Researcher: The target is a GYD domain superfamily protein: MYKNPLKIFSNIVWFVVLSKLTDEGAKTLKEKPERVKEVNKELESYGVRVVYQFVTFGEYDFVNIVEVDRPENLLRALIEINSRGSVRTTTLYAFPVDEAIKALKSQT

The starting binder is a nanobody: QLQLVESGGGLVQAGGSLRLSCTASGSIVRAGWFRQGPGKEREFVAYILWDQGSTYYADSVKGRFTISRDNAKNTLYLQMNSLKSEDTAVYYCAASTFESPNKTVWGKGTRVTVSS

The two are predicted to dock like this:
């Protein structure tokens, strides 16, 4: 079972991470916009892979769609990122729509 | 339905190079290469997150193989350098869509033979 070669593309947990920049974070983004990509690389060291990333206008400044093999990977990354004082995050557990539909139809 | 078509396999001498291609018929969230050698299970080679371009490799191919993609052509590539006899396998393109990101779609495969 655990030697299934499809494991790389399975058992993926999805999250939507919404971020608000602090004053310090906003200054950093203005001065060093490439810092966003550096943070993405740091997230990879925690096992957090950014699948899509948007800068947004409104209540939030970033929307990140991320995938992990285990939720604990995101927990560790979020504690580190928030502790730096550049952003505050709100995180949504996410189901891919096809998985949600399948789960609702199974009635179990 | 996403369809994947591989090409570029063939016979090559050890130490040589090949470039594999995989053309996709639709949107991709992640794509990669797997391989199955004679009498072996299918194993991971490399994958790429389509939008961000982040790449990941099996230890056995790091430094020798390079995965890439061309968004305009909707095409995945695997550049294989410094080929060894152990790289002999059928190479499969694999991908998933944003709509069903945990469901893998497979190509038919392309054969790579590395001779000494």
């Amino acid at each position: 079972m655990y030697k299934n070669p499809l494991k790389i593309f399975s058992n993926i947990v999805w999250f939507v991470v919404l971020s608000k920049l602090t004053d310090e974070g906003a200054k950093t983004l203005k001065e060093k916009p490439e810092r966003v990509k550096e943070v993405n690389k740091e997230l990879e060291s925690y096992g957090v892979r950014v699948v899509y990333q948007f800068v947004t206008f409104g209540e939030y400044d970033f929307v990140n769609i991320v995938e992990v093999d285990r939720p604990e990977n995101l927990l560790r990354a979020l504690i580190e990122i928030n502790s730096r004082g550049s952003v505050r995050t709100t995180t949504l557990y996410a189901f891919p729509v096809d998985e949600a539909i399948k789960a609702l139809k199974s009635q179990t | 339905q996403l369809q994947l078509v591989e090409s570029g396999g063939g016979l090559v001498q050890a130490g040589g190079s090949l470039r594999l291609s995989c053309t996709a018929s639709g949107s991709i969230v992640r794509a990669g290469w797997f391989r199955q050698g004679p009498g072996k299970e299918r194993e991971f080679v490399a994958y790429i997150l389509w939008d961000q371009g982040s790449t990941y490799y099996a230890d056995s191919v790091k430094g020798r193989f390079t995965i890439s993609r061309d968004n305009a052509k909707n095409t995945l590539y695997l550049q294989m350098n410094s080929l060894k006899s152990e790289d002999t396998a059928v190479y499969y393109c694999a991908a998933s869509t944003f709509e069903s990101p945990n469901k893998t779609v497979w190509g038919k495969g392309t054969r790579v033979t590395v001779s000494s």

Where is the site?

Modeller: It covers target strand residues W14, R49 to F54 and E67, helical residues including I8, F9, E44, D98 and E99, and loop residues such as Y2, I12 and P96. Numbering runs sequentially along each chain, with no antibody scheme. All structures and outcomes here are computed rather than measured, so real binding may differ.

Researcher: The starting nanobody is our reference until a round of swaps improves on it. What does Q52->M do?

Modeller: Binder Q52 has no reliable contacts, since the starting design has no settled pose. The swap is predicted to bind better and becomes the reference. M52 lies against target V50, V51, Y52 and Q53, where its flexible, nonpolar side chain probably anchors the binder to the strand.

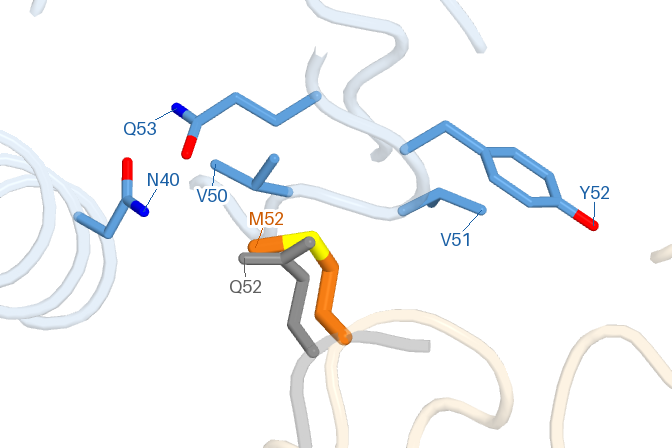
Q52->M beside target V50 to Q53, with the old side chain gray, the new one orange and target residues blue. These views use one predicted model apiece and draw its polar contacts as dashes; only those that persist from model to model count as bonds in the text.

Researcher: Binder S96 only grazes target F9. What about S96->F?

Modeller: That is expected to hurt, so serine stays. The ring packs against F9, but binder T104 loses its own contact there, suggesting that one contact displaces another.

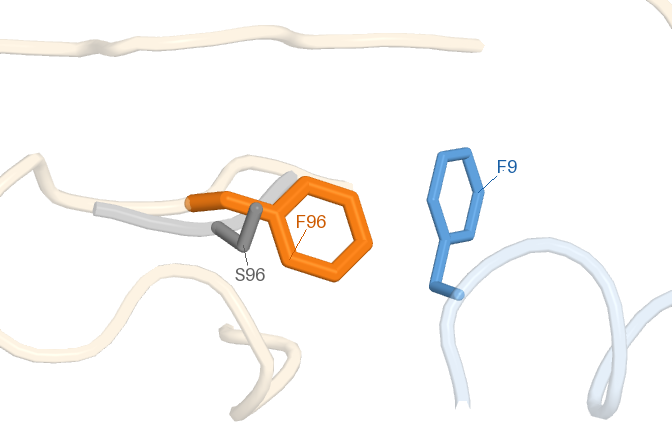
S96->F beside target F9.

Researcher: And M52->W, where methionine rests on target V50 to Q53?

Modeller: A large predicted loss. The binder can no longer be placed with confidence, perhaps because the rigid indole is too bulky for that spot.

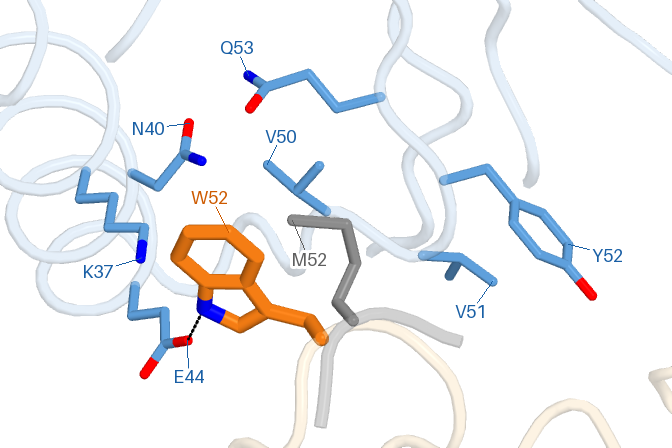
M52->W with target N40, E44 and V50 to Q53.

Researcher: Suppose M52->Q, at that same strand, comes with F98->I, whose phenylalanine touches target W14, Y52 and I65.

Modeller: The pair is a far poorer predicted binder, with no dependable pose. Restoring the starting glutamine could account for that, though this round cannot separate the swaps.

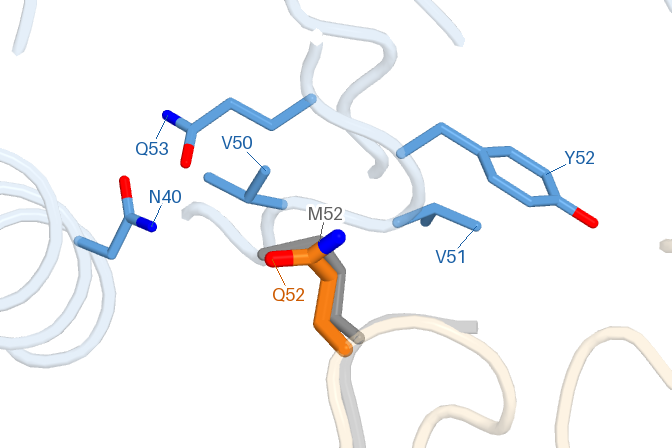
M52->Q with target N40 and V50 to Q53.

Researcher: What about A94->T with S100->E? Binder A94 brushes target F9, and S100 hydrogen-bonds to target D98.

Modeller: Predicted binding is about the same, and neither is kept. T94 has no steady contact, while E100 sits against D98 despite their like charges. Binder N102 gains packing on target E99 and binder T104 leaves F9, so the changes may offset each other.

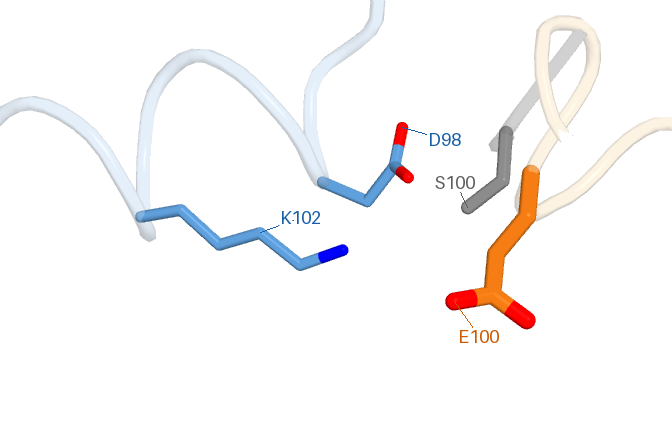
S100->E with target D98 and K102.

Researcher: How does M52->G fare, removing the side chain that meets target V50 to Q53?

Modeller: It is predicted to bind far worse, and the pose becomes uncertain. With glutamine and tryptophan also disfavored, the position seems to need a nonpolar side chain of moderate size.

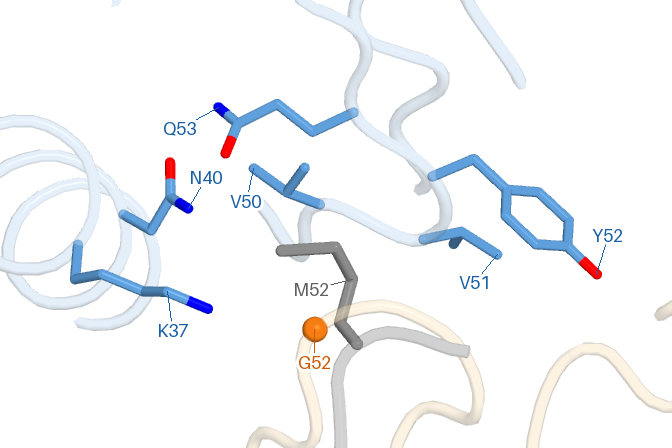
M52->G with target K37, N40 and V50 to Q53.

Researcher: Binder P101 rests on target W14 and P96. What happens with P101->V?

Modeller: It is predicted to diminish binding. Valine keeps both partners, and binder S54 gains a hydrogen bond to target E44, but binder F34 and N102 lose packing on target L6 and I12, respectively. A shift in pose may be the cost.

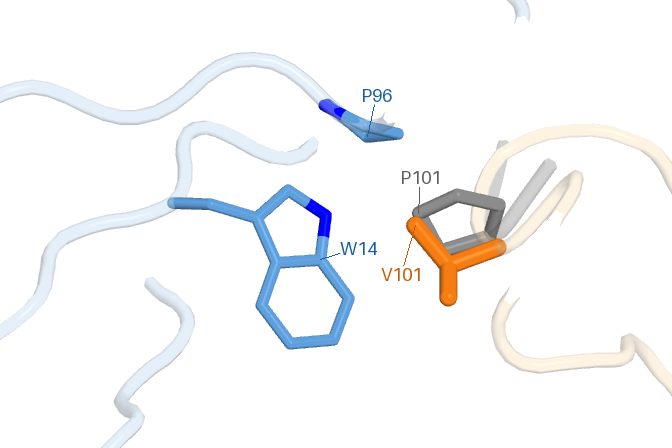
P101->V with target W14 and P96.

Researcher: And N102->M? The asparagine lies along target S10, N11 and I12, hydrogen-bonding to the backbone of the latter two and to target E99.

Modeller: A predicted loss. Methionine touches I12 and E99 but makes none of those bonds. Binder S54 gains one to target E44, apparently too little to replace the amide's network.

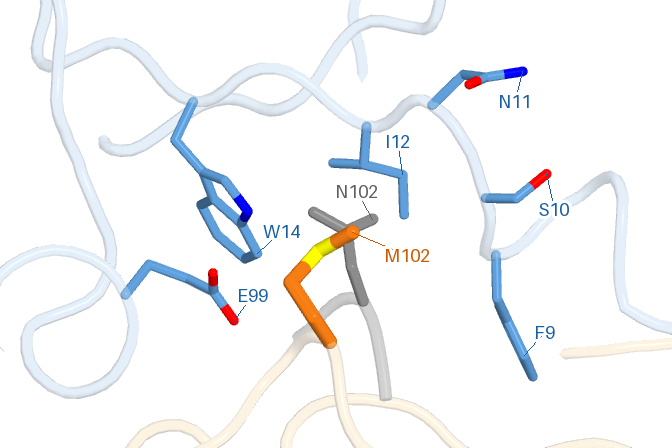
N102->M with target S10, N11, I12 and E99.

Researcher: Binder Y56 hydrogen-bonds to target E44 and leans on E44 and R49. What does Y56->A do?

Modeller: Predicted binding hardly moves, and the reference stands. Alanine just grazes target Y2. Binder Y47 trades its bond to target R49 for packing on Y2, and binder S54 bonds to E44, possibly compensating for the missing tyrosine.

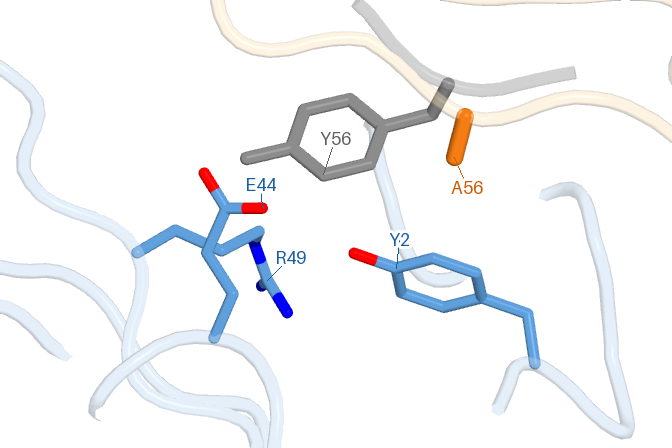
Y56->A with target Y2, E44 and R49.

Researcher: What about F98->L, at the ring touching target W14, Y52 and I65?

Modeller: No real change is expected, so F98 stays. Leucine only brushes Y52, while binder N102 gains packing on target E99. The ring's contacts seem dispensable.

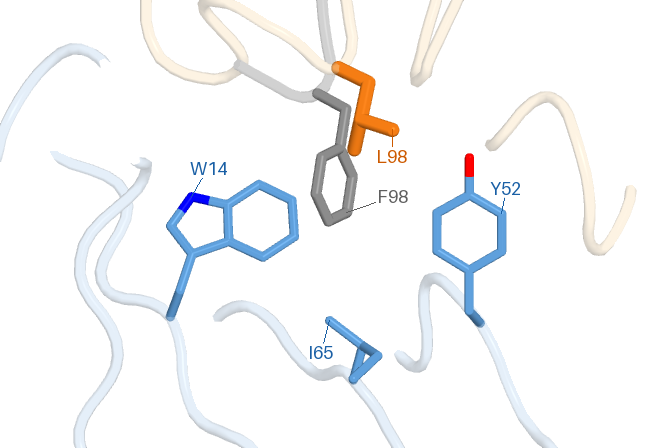
F98->L with target W14, Y52 and I65.

Researcher: Take N102->D, where the amide bonds to target N11, I12 and E99.

Modeller: That is a poorer predicted binder, with no trustworthy pose. Aspartate has a similar shape, but its side chain cannot donate hydrogen bonds, and its charge would probably repel E99.

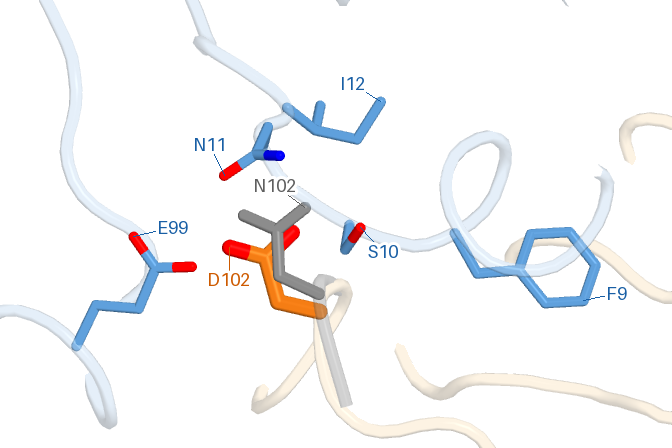
N102->D with target S10, N11, I12 and E99.

Researcher: How about D51->F with P101->L? Binder D51 touches target Y52, and P101 touches target W14 and P96.

Modeller: Together they are expected to help, and both enter the reference. F51 reaches target F54 as well as Y52, L101 keeps proline's partners, and binder N102 loses its packing on target I12. The aromatic cluster is a plausible source of the gain, but this round isolates neither swap.

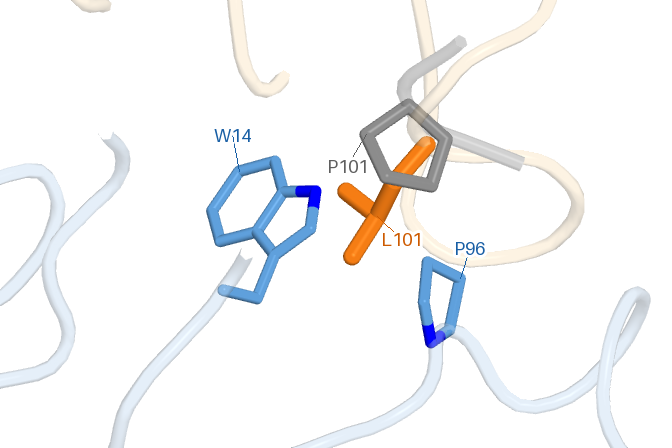
P101->L with target W14 and P96.

Researcher: And F51->Q with S54->T? The binder's ring spans target Y52 and F54, while its serine skims target E44.

Modeller: That combination is predicted to bind worse. Q51 keeps Y52 and bonds to the backbone of target Q53 but misses F54, and T54 makes no lasting contact. Binder R30 gains packing on target E67, while binder Y47 loses its bond to target R49. Losing the ring may matter most, though either swap could contribute.

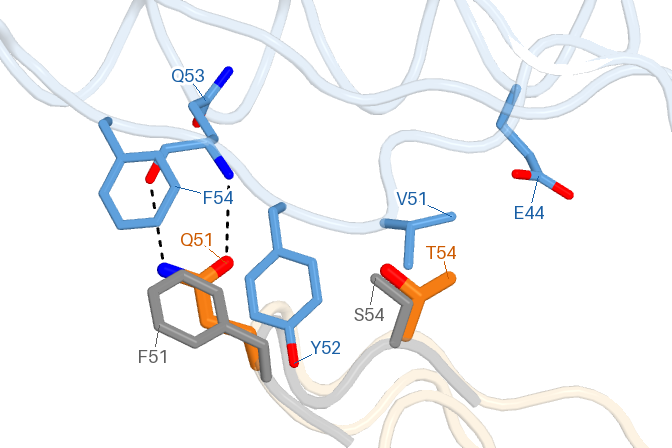
F51->Q and S54->T with target E44, Y52, Q53 and F54.

Researcher: Binder A95 lightly touches target F9, and L101 covers target W14 and P96. What follows from A95->V with L101->D?

Modeller: They are expected to hurt. V95 has no stable contact, and D101 leaves W14 and P96, forming a salt bridge with target K102 but lying near the like-charged target E99. Binder Y47, S100 and N102 also lose hydrogen bonds. A charge probably suits this nonpolar patch poorly, although valine's share is unknown.

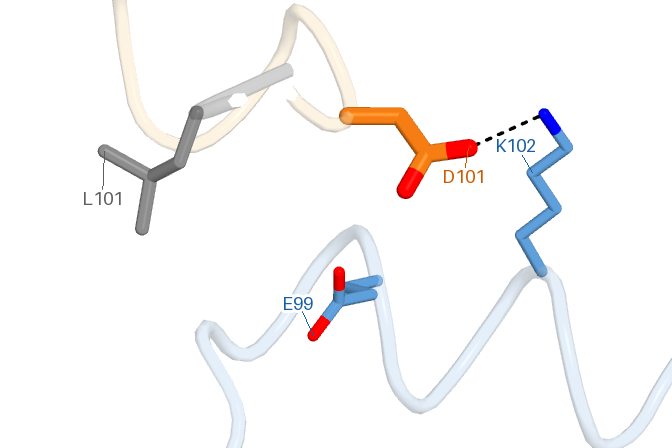
L101->D with target E99 and K102, the old binder laid onto the new pose.

Researcher: What about N102->L? The asparagine now bonds to the target's I12 backbone, W14 and E99.

Modeller: The predicted loss is large. Leucine merely rests against E99, and binder T104 comes off target F9. As with methionine, nonpolar bulk seems no substitute for hydrogen bonding here.

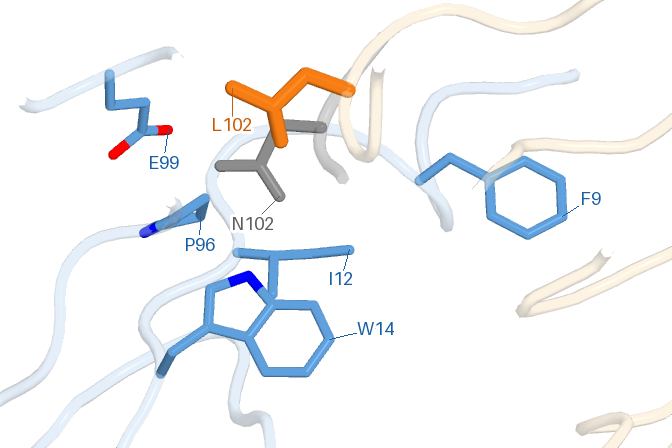
N102->L with target F9, I12, W14 and E99.

Researcher: And S100->D, at the serine bonded to target D98?

Modeller: It is predicted to diminish binding. Aspartate trades that bond for a salt bridge with target K102, and binder N102 loses its bond to the target's I12 backbone. Glutamate is tolerated in the earlier pair, so disturbing N102 may matter more than charge alone.

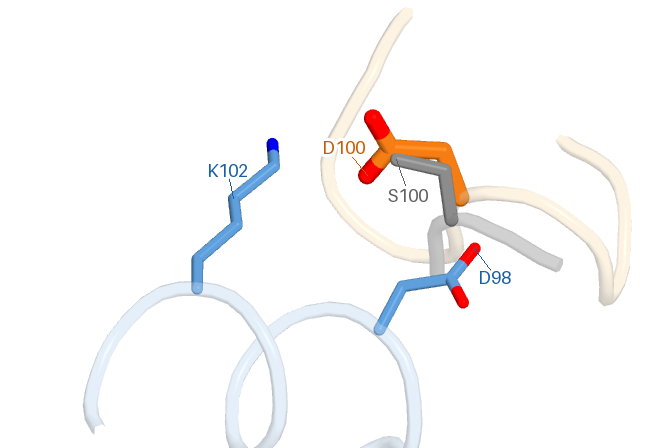
S100->D with target D98 and K102.

Researcher: Consider R30->L with Y47->F. Binder R30 bonds to the target's I8 backbone, touches F9 and forms a salt bridge with E67. Binder Y47 touches target I8 and F9 and bonds to R49.

Modeller: This design is predicted to bind far worse. Both new residues still meet F9, and F47 also touches I8 and R49, but the polar links disappear. Binder N102 loses its bonds to target I12 and E99, and binder W106 leaves target L6, though binder T104 gains a bond to F9's backbone. The lost polar links are a likely cause, but neither swap can be singled out.

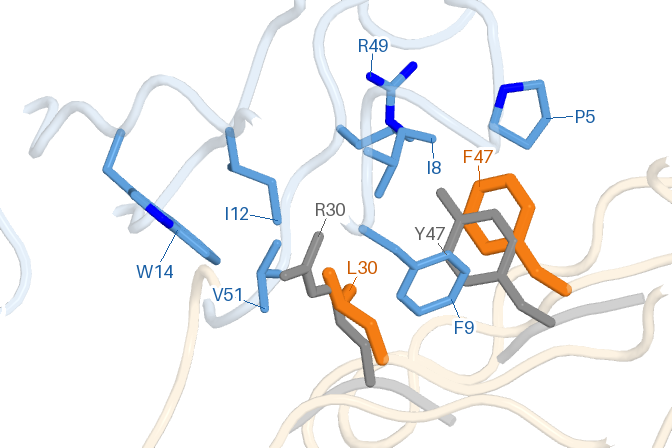
R30->L and Y47->F with target I8, F9, W14 and R49.

Researcher: What does F51->I do, replacing the ring against target Y52 and F54?

Modeller: It is expected to hurt badly. Isoleucine keeps Y52 but loses F54, which suggests that being nonpolar is not enough and that the ring's reach and flat face matter.

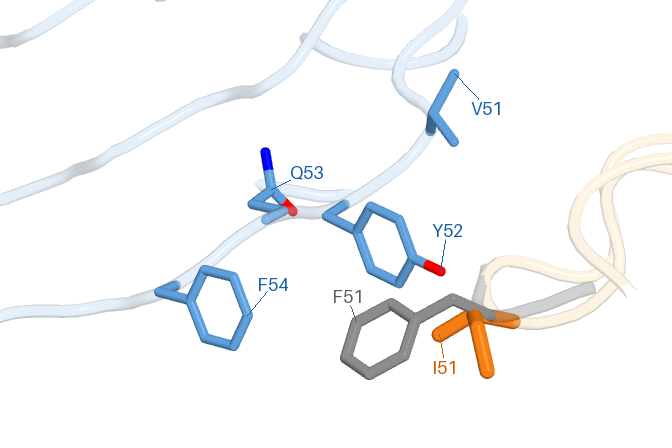
F51->I with target V51 to F54.

Researcher: Binder L49 sits against target V51. How does L49->Y fare?

Modeller: It is predicted to boost binding and becomes the reference. Tyrosine keeps V51 and adds packing and hydrogen bonds with target R49 and E67. Binder R30 gains packing on E67, while binder Y47 gives up its bond to R49. A ring tipped with a hydroxyl probably suits this nonpolar spot with charged neighbors.

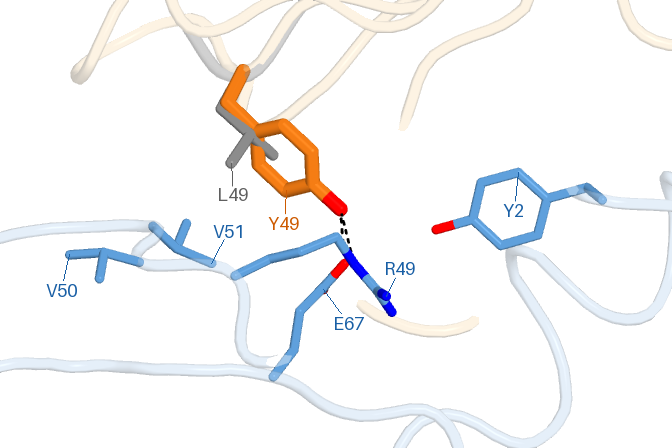
L49->Y with target R49, V51 and E67.

Researcher: Which design comes out best overall?

Modeller: The one carrying Q52->M, D51->F, P101->L and L49->Y: QLQLVESGGGLVQAGGSLRLSCTASGSIVRAGWFRQGPGKEREFVAYIYWFMGSTYYADSVKGRFTISRDNAKNTLYLQMNSLKSEDTAVYYCAASTFESLNKTVWGKGTRVTVSS

It is a far better predicted binder than the start, although confidence in its modelled interface is only moderate.

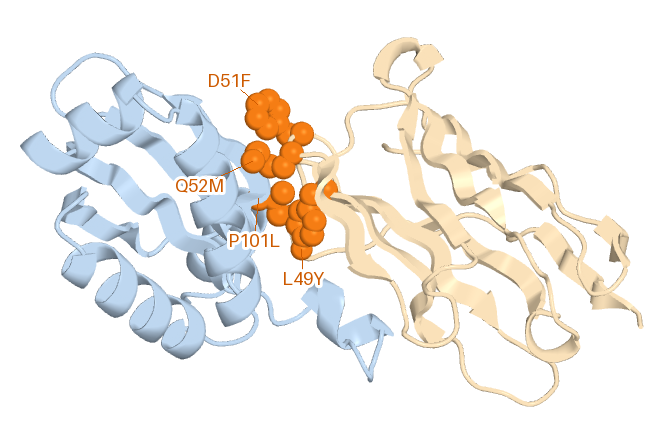
The whole final complex, with the target pale blue, the binder pale orange and side chains that differ from the start as orange spheres.

Researcher: So what does this target want from a binder?

Modeller: Along the target strand from R49 to F54, the predictions favor tyrosine at binder position 49, an aromatic ring at 51 and flexible, nonpolar methionine at 52. They also favor asparagine at binder 102, bonding to target I12, W14 and E99. Binder L101 covers target W14 and P96, and binder R30 pairs with target E67, though the evidence for both comes from paired swaps. Binder positions 56 and 98 appear more forgiving.

On the binder, the predictions argue against glycine, glutamine or tryptophan at 52, isoleucine at 51, phenylalanine at 96, aspartate at 100, valine and possibly aspartate at 101, and nonpolar or acidic replacements at 102. They favor keeping the strand packing and the hydrogen bonds of binder N102 together, since a new contact elsewhere may not repay disturbing them.